The target was an AraC family transcriptional regulator from Betaproteobacteria, possibly a single domain of it.

Target sequence: MTLYSTFEAFKAAAEEEGFDEVLVREWGPLHETAEHEHPFDVRAQMVSGDFWLTLNGQTQHLKPGDTFRVPRHTRHSEKYGPAGATFWAARAN

Starting nanobody, numbered sequentially like the target: QVQLVESGGRLVQTGGSLRLSCAASGDTSSVNAMGWFRQAPGKEREFVAAIILSDGSTYYADSVAGRFTISRDNAKNTVALQMNSLKPEDTAIYYCAAVVNLGGRSTFAYWGQGTQVTVSS

This is the structural model for those sequences.
């Protein structure tokens, strides 16, 4: 998996791969979500903080430099660490 | 409008134990979590521990994991920090903090005035 040092590089690569929405997502300390899903694919790169993503019956602890995907219509839940987290997200709508 | 008042800070010897308490008052309905930070002289404030009020999940800094335990008394809006096996590097002002959710964003929005913990060699 290619890791990017800037948001601009991440965004350019994601757009070339056909992602149509590329965002910086910032999450506050100790934020949690219930299990949910969304109608778009996500590919993301962790930038700072800690994120626990639960999907497909497994929980990943994601740290800066880790990447993750959430395919459309996949049920998942989220927990964020005491420093929150920032990740770059590419969406395919 | 949340007020946080810490208590329990004092001088203890290396290897000793101490229990800090933080009482929350006011409109606590938006408080998602409570926790502790500390600041030693000449250092930046650092996270120590937190507890999620809805499910009791706990988080600890690596430097205190296994030695400190955070707990909550739901009936009193009080959190406690049990500190065991204290070391001189645990010397700091300990601050209670409360997390609120603002439109899907969480932040440590309320802070106490701090309580001094001093661990002597």
């Amino acid at each position: 998996m290619t890791l990017y040092s800037t948001f601009e590089a991440f965004k350019a690569a994601a757009e070339e791969e056909g992602f149509d929405e590329v965002l910086v997502r910032e999450w506050g300390p100790l934020h949690e979500t219930a299990e949910h899903e969304h109608p778009f694919d996500v590919r993301a790169q962790m930038v700072s903080g800690d994120f626990w993503l639960t999907l497909n019956g497994q929980t990943q602890h994601l740290k800066p430099g880790d990447t993750f995907r959430v395919p459309r219509h996949t049920r998942h839940s989220e927990k964020y660490g005491p420093a929150g987290a920032t990740f770059w997200a590419a969406r395919a709508n | 409008q949340v007020q946080l008042v810490e208590s329990g800070g004092r001088l203890v010897q290396t290897g000793g134990s101490l229990r800090l308490s933080c009482a929350a008052s006011g409109d606590t309905s938006s408080v998602n979590a409570m926790g502790w930070f500390r600041q030693a002289p000449g250092k930046e404030r650092e996270f120590v521990a937190a507890i999620i009020l809805s499910d009791g999940s706990t988080y600890y800094a690596d430097s205190v994991a296994g030695r400190f335990t955070i707990s909550r008394d739901n009936a009193k809006n009080t959190v406690a920090l049990q500190m065991n096996s204290l070391k001189p590097e645990d010397t700091a002002i300990y601050y209670c903090a409360a997390v609120v959710n603002l439109g899907g964003r969480s932040t440590f929005a309320y802070w106490g005035q701090g309580t001094q913990v001093t661990v002597s060699s």

All structures and binding outcomes described here were computed predictions, with no measured affinities behind them.

## Mutant 1: positions 55 and 106

Changing binder Asp55 to Glu and Ser106 to Lys had a strongly negative predicted effect. In the starting design, Asp55 in CDR2 formed a salt bridge with target Lys79, while Ser106 in CDR3 lay against target Gly28, Pro29 and His31 and hydrogen-bonded to the Pro29 backbone. The mutant could not be placed reliably on the target. Longer side chains may have fitted poorly, but neither substitution could be blamed separately.

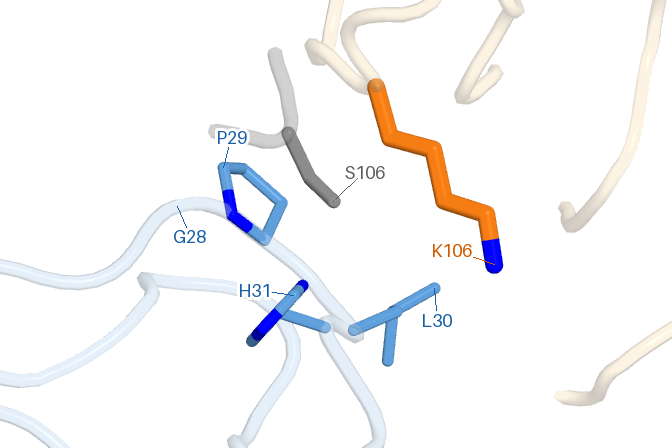
Ser106 to Lys beside target Gly28, Pro29, Leu30 and His31, with the old side chain in gray, the new one in orange and target residues in blue. The close-ups each come from a single predicted structure, whose polar contacts are dashed; only those that persist from model to model count as bonds in the text.

## Mutant 2: position 52

With binder Ile52 changed to Leu, the predicted effect was large and positive. Isoleucine at this CDR2 position had rested against target Leu30; leucine kept that contact and also reached target Lys79. Because leucine branches farther from the backbone, it may have bridged Leu30 and the aliphatic stem of the lysine more comfortably. This mutant became the best design so far.

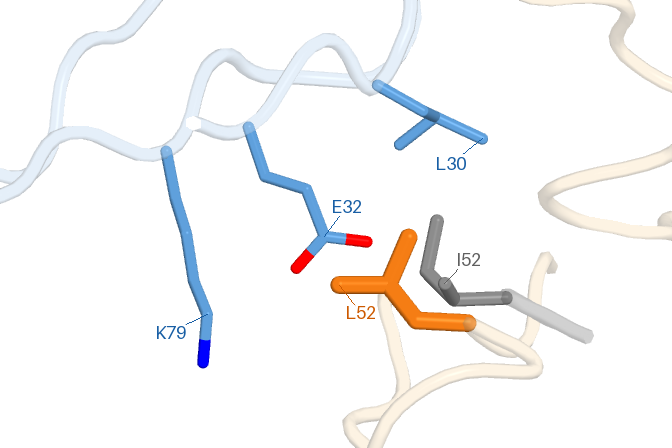
Ile52 to Leu, with target Leu30, Glu32 and Lys79.

## Mutant 3: position 59

The substitution of binder Tyr59 to Trp had a negative predicted effect. Both CDR2 rings touched target Leu30, Trp52 and Pro82. Elsewhere, binder Leu52 exchanged target Leu30 for Glu32, and binder Asn101 gained hydrogen bonds to target His31 and the Glu32 backbone. The larger indole may have displaced its neighbours, although the contacts gave no clear explanation. Tyr59 was retained.

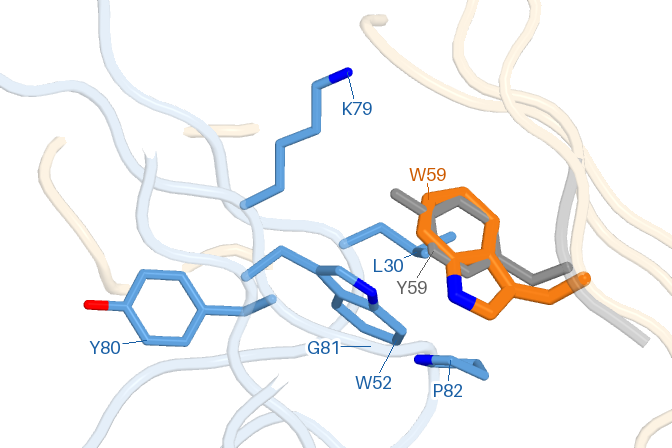
Tyr59 to Trp, with target residues including Leu30, Trp52 and Pro82.

## Mutant 4: position 54

Binder Ser54 to Arg was about neutral in its predicted effect. The CDR2 serine had hydrogen-bonded to target Glu32. Arginine formed a salt bridge there but also brought positive charge close to target Lys79, and binder Leu52 lost touch with target Leu30. With opposite charges so near each other on the target, attraction and repulsion plausibly cancelled. Ser54 stayed.

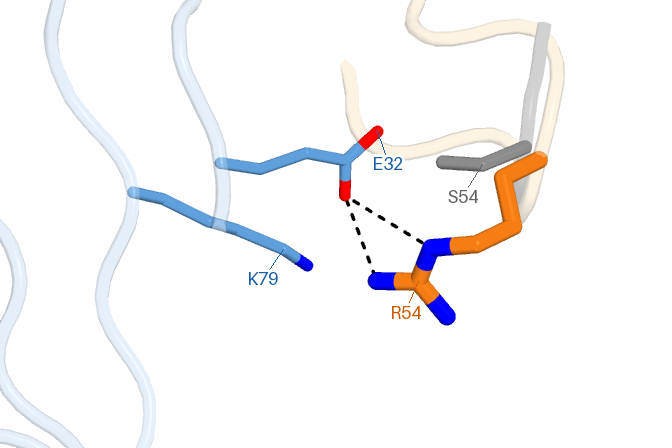
Ser54 to Arg, with target Glu32 and Lys79.

## Mutant 5: position 104

Changing binder Gly104 to Trp had a similarly neutral predicted effect. The glycine in CDR3 had made a backbone-to-backbone hydrogen bond with target Gly28, whereas tryptophan only brushed target Glu26, Trp27 and Gly28. New hydrogen bonds, from binder Asn32 to target Glu32 and from binder Asn101 and the Gly103 backbone to target His31, may have offset the loss. The substitution was not kept.

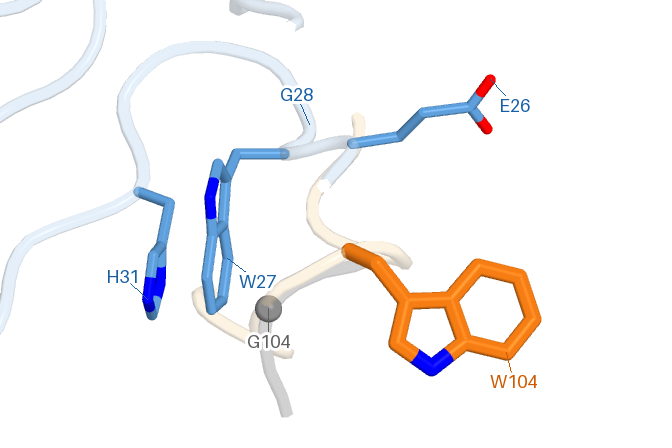
Gly104 to Trp, with target Glu26, Trp27, Gly28 and His31.

## Mutant 6: position 107

For binder Thr107 to Ile, the predicted effect was negligible. Both side chains at this CDR3 position merely grazed target Pro29. Replacing a hydroxyl with hydrocarbon pays mainly when the new surface is buried, and little burial seemed available here. Thr107 remained.

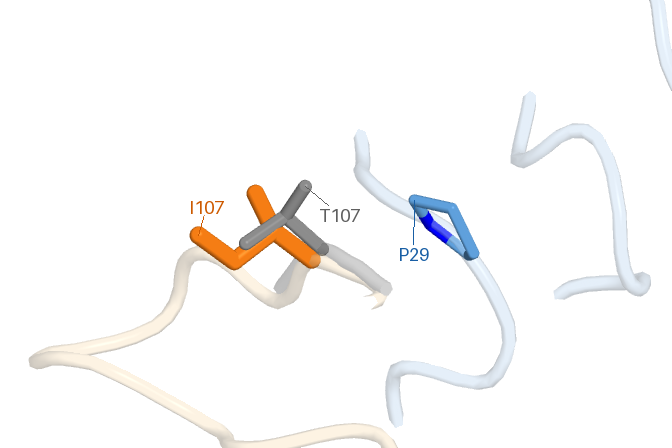
Thr107 to Ile, with target Pro29.

## Mutant 7: positions 101 and 104

Together, binder Asn101 to Gln and Gly104 to Ser gave a positive predicted effect. Asn101 in CDR3 had scarcely reached target His31. Glutamine, longer by a methylene, settled against that histidine and hydrogen-bonded to the backbone of target Glu32. Ser104 gave up the glycine's backbone bond to target Gly28 and only skimmed Trp27 and His31. The contacts suggested that the glutamine's reach mattered, but it was not tested alone. Both substitutions entered the best design so far.

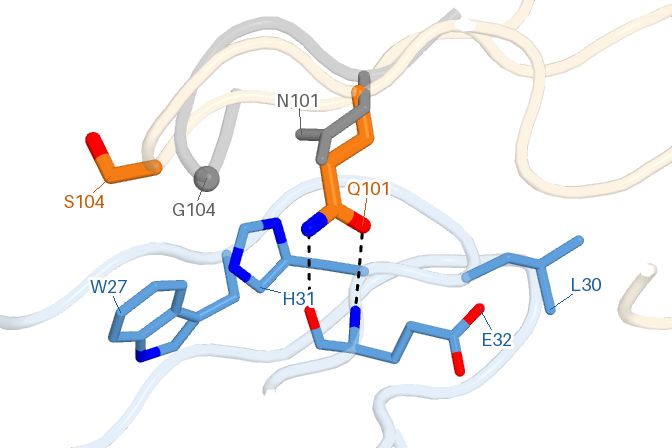
Asn101 to Gln and Gly104 to Ser, with target Trp27, Leu30, His31 and Glu32.

## Mutant 8: position 55

The predicted effect of binder Asp55 to Ser was strongly negative. The salt bridge to target Lys79 disappeared, leaving a short, uncharged side chain in only faint contact with target Glu32 and Lys79. Since nothing else was substituted, the result pointed to the charge pair as an important anchor. Asp55 was kept.

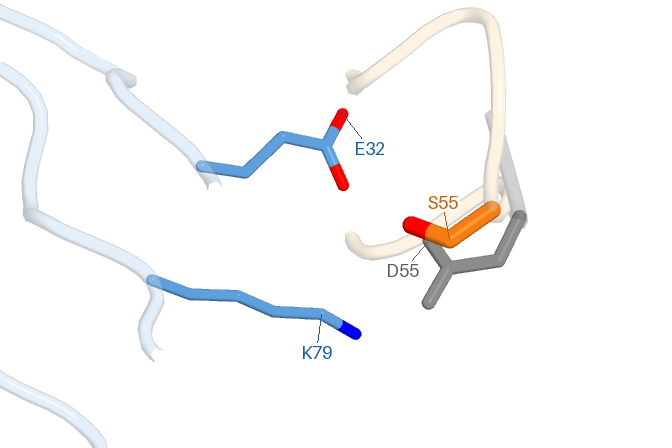
Asp55 to Ser, with target Glu32 and Lys79.

## Mutant 9: positions 52 and 106

Combining binder Leu52 to Met with Ser106 to His produced a large negative predicted effect. In the best design so far, Leu52 spanned target Leu30 and Lys79, while Ser106 hydrogen-bonded to the backbone of target Gly28 and Pro29 and lay against His31. No dependable binding geometry emerged for the mutant. A flexible methionine or a bulky imidazole could each have disturbed a close fit, and both were discarded.

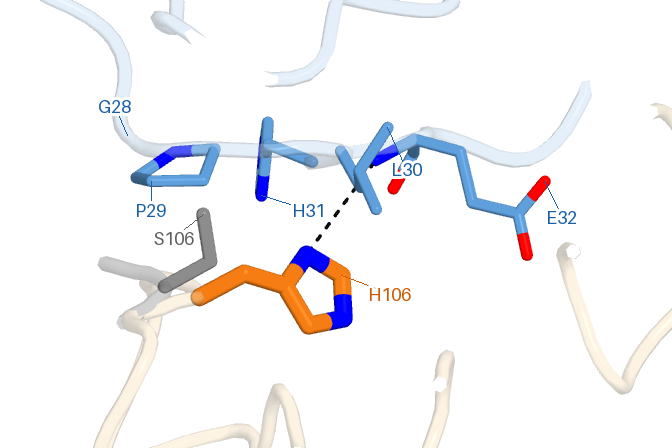
Ser106 to His, with the target stretch from Gly28 to Glu32.

## Mutant 10: positions 55 and 106

Binder Asp55 to Asn, paired with Ser106 to Leu, was strongly negative in its predicted effect. Asn55 hydrogen-bonded to target Glu32 in place of the salt bridge to Lys79. Leu106, with no hydroxyl, lost the bonds to the target backbone and only grazed Pro29, Leu30 and His31.

The nanobody also shifted. Its Leu52, Ser57 and Tyr59 gained contacts with target Glu32, but its Asn32 and Ala33 let go of target Leu30, and its Leu52 left target Lys79. Weakening CDR2 and CDR3 together probably allowed this slippage. Neither substitution was carried forward.

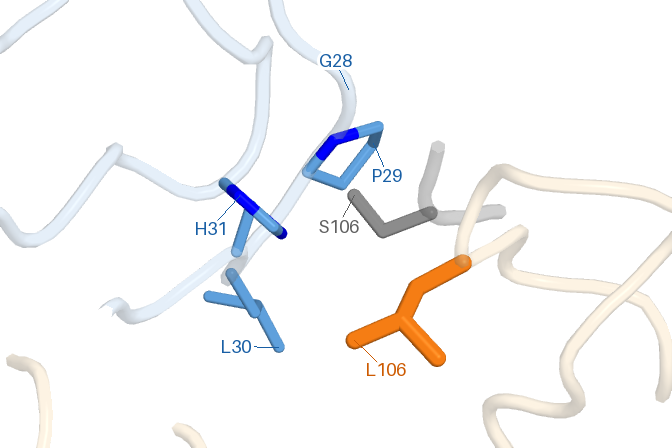
Ser106 to Leu, with target Gly28, Pro29, Leu30 and His31.

## Mutant 11: position 59

Changing binder Tyr59 to His had no appreciable predicted effect. Histidine preserved the contacts with target Leu30, Trp52 and Pro82, suggesting that this patch accepted a smaller ring more readily than a larger one. Binder Leu52 lost target Leu30, as it had with Trp59, so that loss alone seemed unlikely to explain the tryptophan result. Tyr59 stayed.

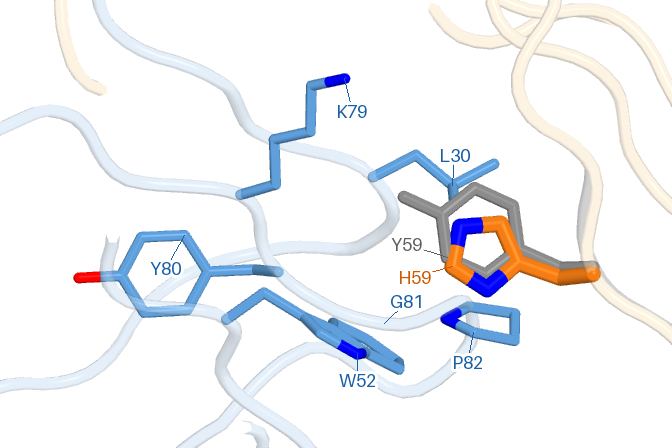
Tyr59 to His, with target residues including Leu30, Trp52 and Pro82.

## Mutant 12: positions 103 and 104

The predicted effect of binder Gly103 to Ser with Ser104 to Phe was essentially neutral. Before and after, position 103 made only glancing contact with target His31, and position 104 with target Trp27 and His31. This part of CDR3 appeared to lie at the rim of the interface, where even a phenyl ring found no close partner. The pair was set aside.

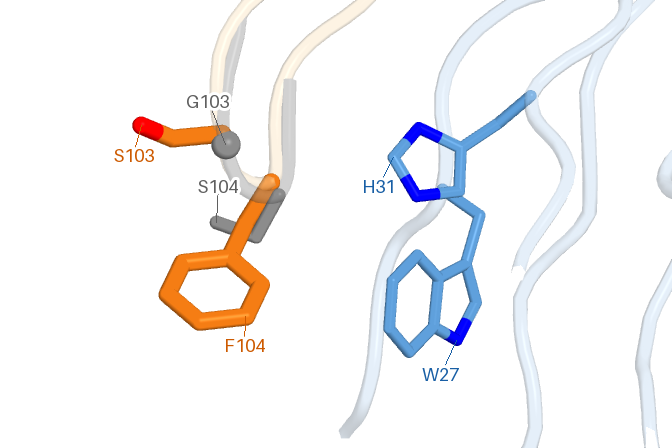
Gly103 to Ser and Ser104 to Phe, with target Trp27 and His31.

## Mutant 13: positions 32 and 104

A large negative predicted effect followed from binder Asn32 to Tyr and Ser104 to Gln. Asn32 in CDR1 had hydrogen-bonded to target Glu32 and the Leu30 backbone. Tyrosine lay against target His31 and Glu32 and bonded to the latter's side chain and backbone, but abandoned Leu30. Gln104 hydrogen-bonded to target Arg25 and rested on Trp27, while binder Gln101 gained a bond to target His31.

However, binder Val99 and Phe108 also lost target Leu30. The new contacts apparently could not make up for loosening the hold on that leucine, though neither substitution was isolated. Both were dropped.

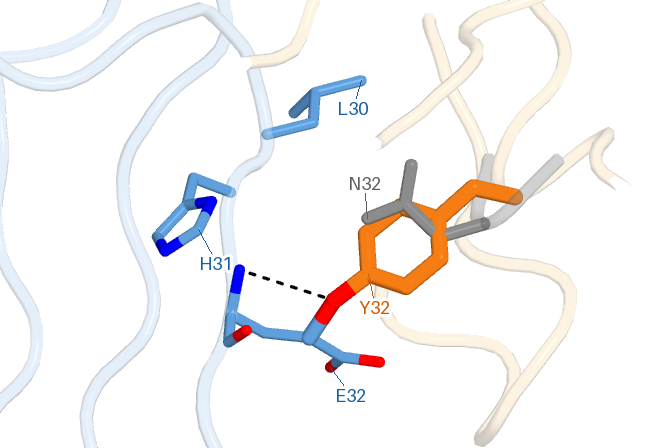
Asn32 to Tyr, with target Leu30, His31 and Glu32.

## Mutant 14: positions 54 and 108

When binder Ser54 was changed to Leu and Phe108 to Arg, the predicted effect was strongly negative. Ser54 had hydrogen-bonded to target Glu32, and Phe108 in CDR3 had covered target Pro29 and Leu30. The mutant's position on the target was too uncertain to assign contacts. Either mismatch, hydrocarbon beside a carboxylate or charge against a nonpolar patch, could have been responsible. The earlier residues were retained.

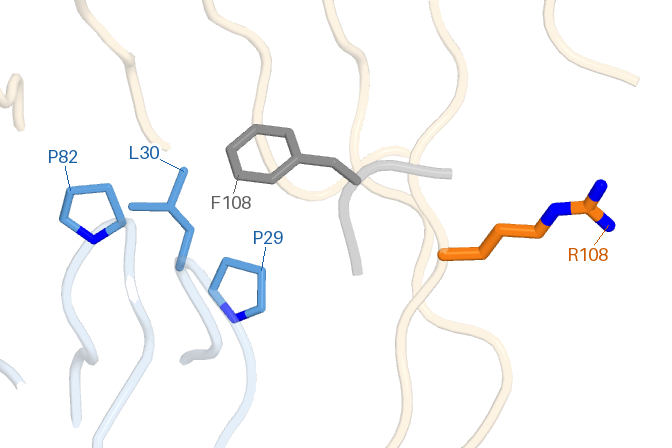
Phe108 to Arg, with the mutant overlaid on the earlier design's pose beside target Pro29, Leu30 and Pro82.

## Mutant 15: positions 103 and 105

Binder Gly103 to Lys and Arg105 to Ser jointly had a negative predicted effect. Both original CDR3 residues had lightly touched target His31. Lys103 found no lasting partner, whereas Ser105 lay against target Trp27 and hydrogen-bonded to the backbone of Glu26 and Gly28.

Binder Thr107 gained contacts with target Gly28 and Pro29, and binder Ala50 with target Leu30. Yet binder Leu52 and Val99 lost that leucine, and binder Ser106 lost its bond to target Gly28. The rearrangement seemed to cost more than it returned, and the mutant was not kept.

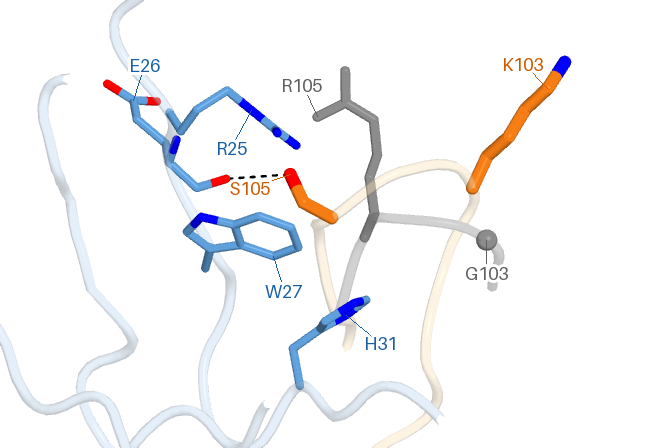
Gly103 to Lys and Arg105 to Ser, with target Arg25, Glu26, Trp27 and His31.

## Mutant 16: position 99

For binder Val99 to Asn, the predicted effect was positive. Valine in CDR3 had offered only nonpolar contact with target Leu30. Asparagine maintained the contact and added a hydrogen bond to the backbone of target Pro29, while binder Leu52 gained contact with target Glu32. A compact amide probably suited a site where a nonpolar side chain adjoined an available backbone carbonyl. This became the best design so far.

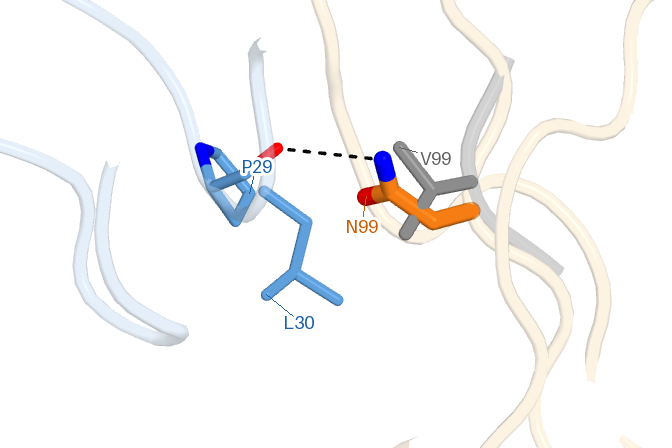
Val99 to Asn, with target Pro29 and Leu30.

## Mutant 17: position 104

Trimming binder Ser104 to Ala had a neutral predicted effect. Alanine skimmed target Trp27 and His31 just as serine had, implying that the hydroxyl contributed little. This agreed with the tolerance seen for tryptophan and phenylalanine at the same position. Ser104 was left in place.

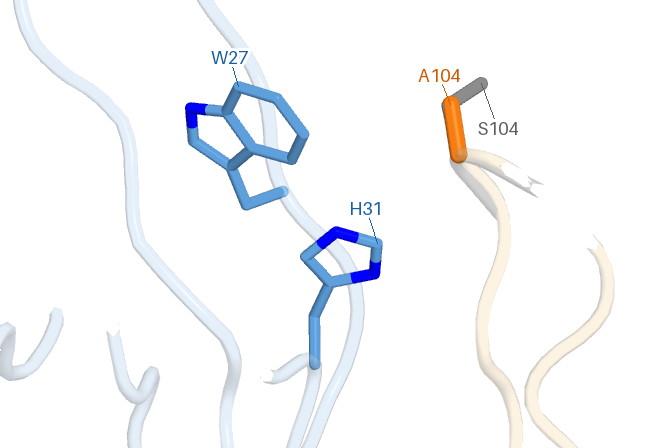
Ser104 to Ala, with target Trp27 and His31.

## Mutant 18: position 55

On its own, binder Asp55 to Asn gave a negative predicted effect. The amide resembled aspartate in size and shape but lacked its charge, and the salt bridge to target Lys79 dwindled to a marginal contact. Together with the serine result, this suggested that polarity could not replace the negative charge. Asp55 was retained.

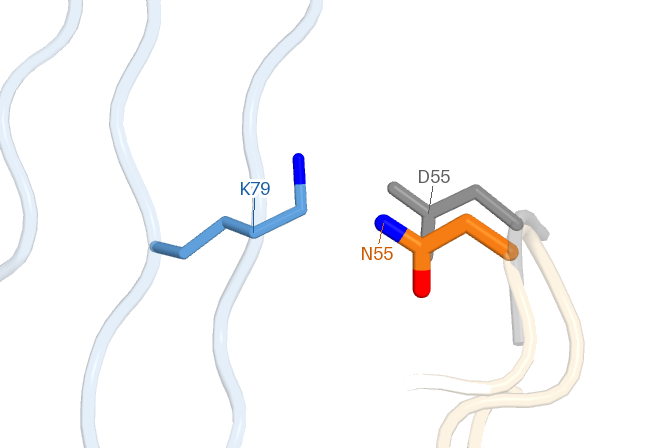
Asp55 to Asn, with target Lys79.

## What the predictions favored

Mutant 16 was the best design overall, combining Ile52 to Leu, Val99 to Asn, Asn101 to Gln and Gly104 to Ser. Its predicted binding was far better than that of the starting design, and its interface was modelled with confidence.

Final sequence: QVQLVESGGRLVQTGGSLRLSCAASGDTSSVNAMGWFRQAPGKEREFVAAILLSDGSTYYADSVAGRFTISRDNAKNTVALQMNSLKPEDTAIYYCAANVQLGSRSTFAYWGQGTQVTVSS

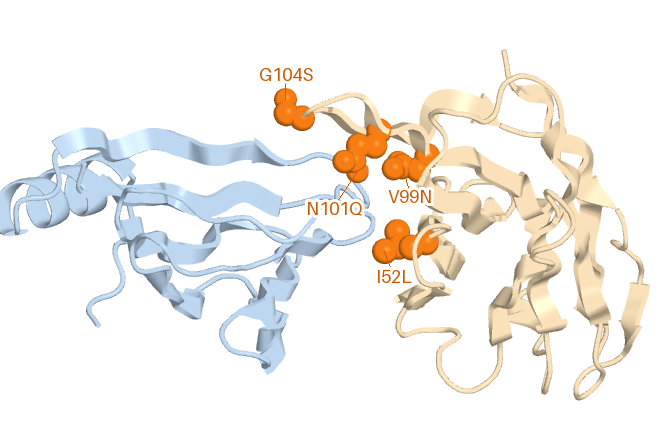
The final complex, with the target in pale blue, the binder in pale orange and the side chains that differ from the start as orange spheres.

The predictions favored a binder that enclosed target Leu30 and hydrogen-bonded to the loop around it. Binder Ala33, Leu52, Tyr59 and Phe108 supplied the nonpolar surface, and framework Phe47 joined Tyr59 against target Pro82. Leucine was preferred to isoleucine at binder position 52, and tyrosine or histidine to tryptophan at 59. Neutral polar side chains at binder Asn32, Asn99, Gln101 and Ser106 engaged the target backbone from Gly28 to Glu32. Alongside them, binder Ser54 bonded to target Glu32, and binder position 55 needed the charge of aspartate opposite target Lys79.

Extra hydrophobic bulk at binder positions 104 and 107 brought no predicted gain. Every mutant with a larger residue at binder position 106 fared far worse, although each carried a second substitution, as did those with Tyr32 or Arg108. Above all, the predictions argued against neutralizing binder Asp55 or trading the grip on target Leu30 for contacts at the rim.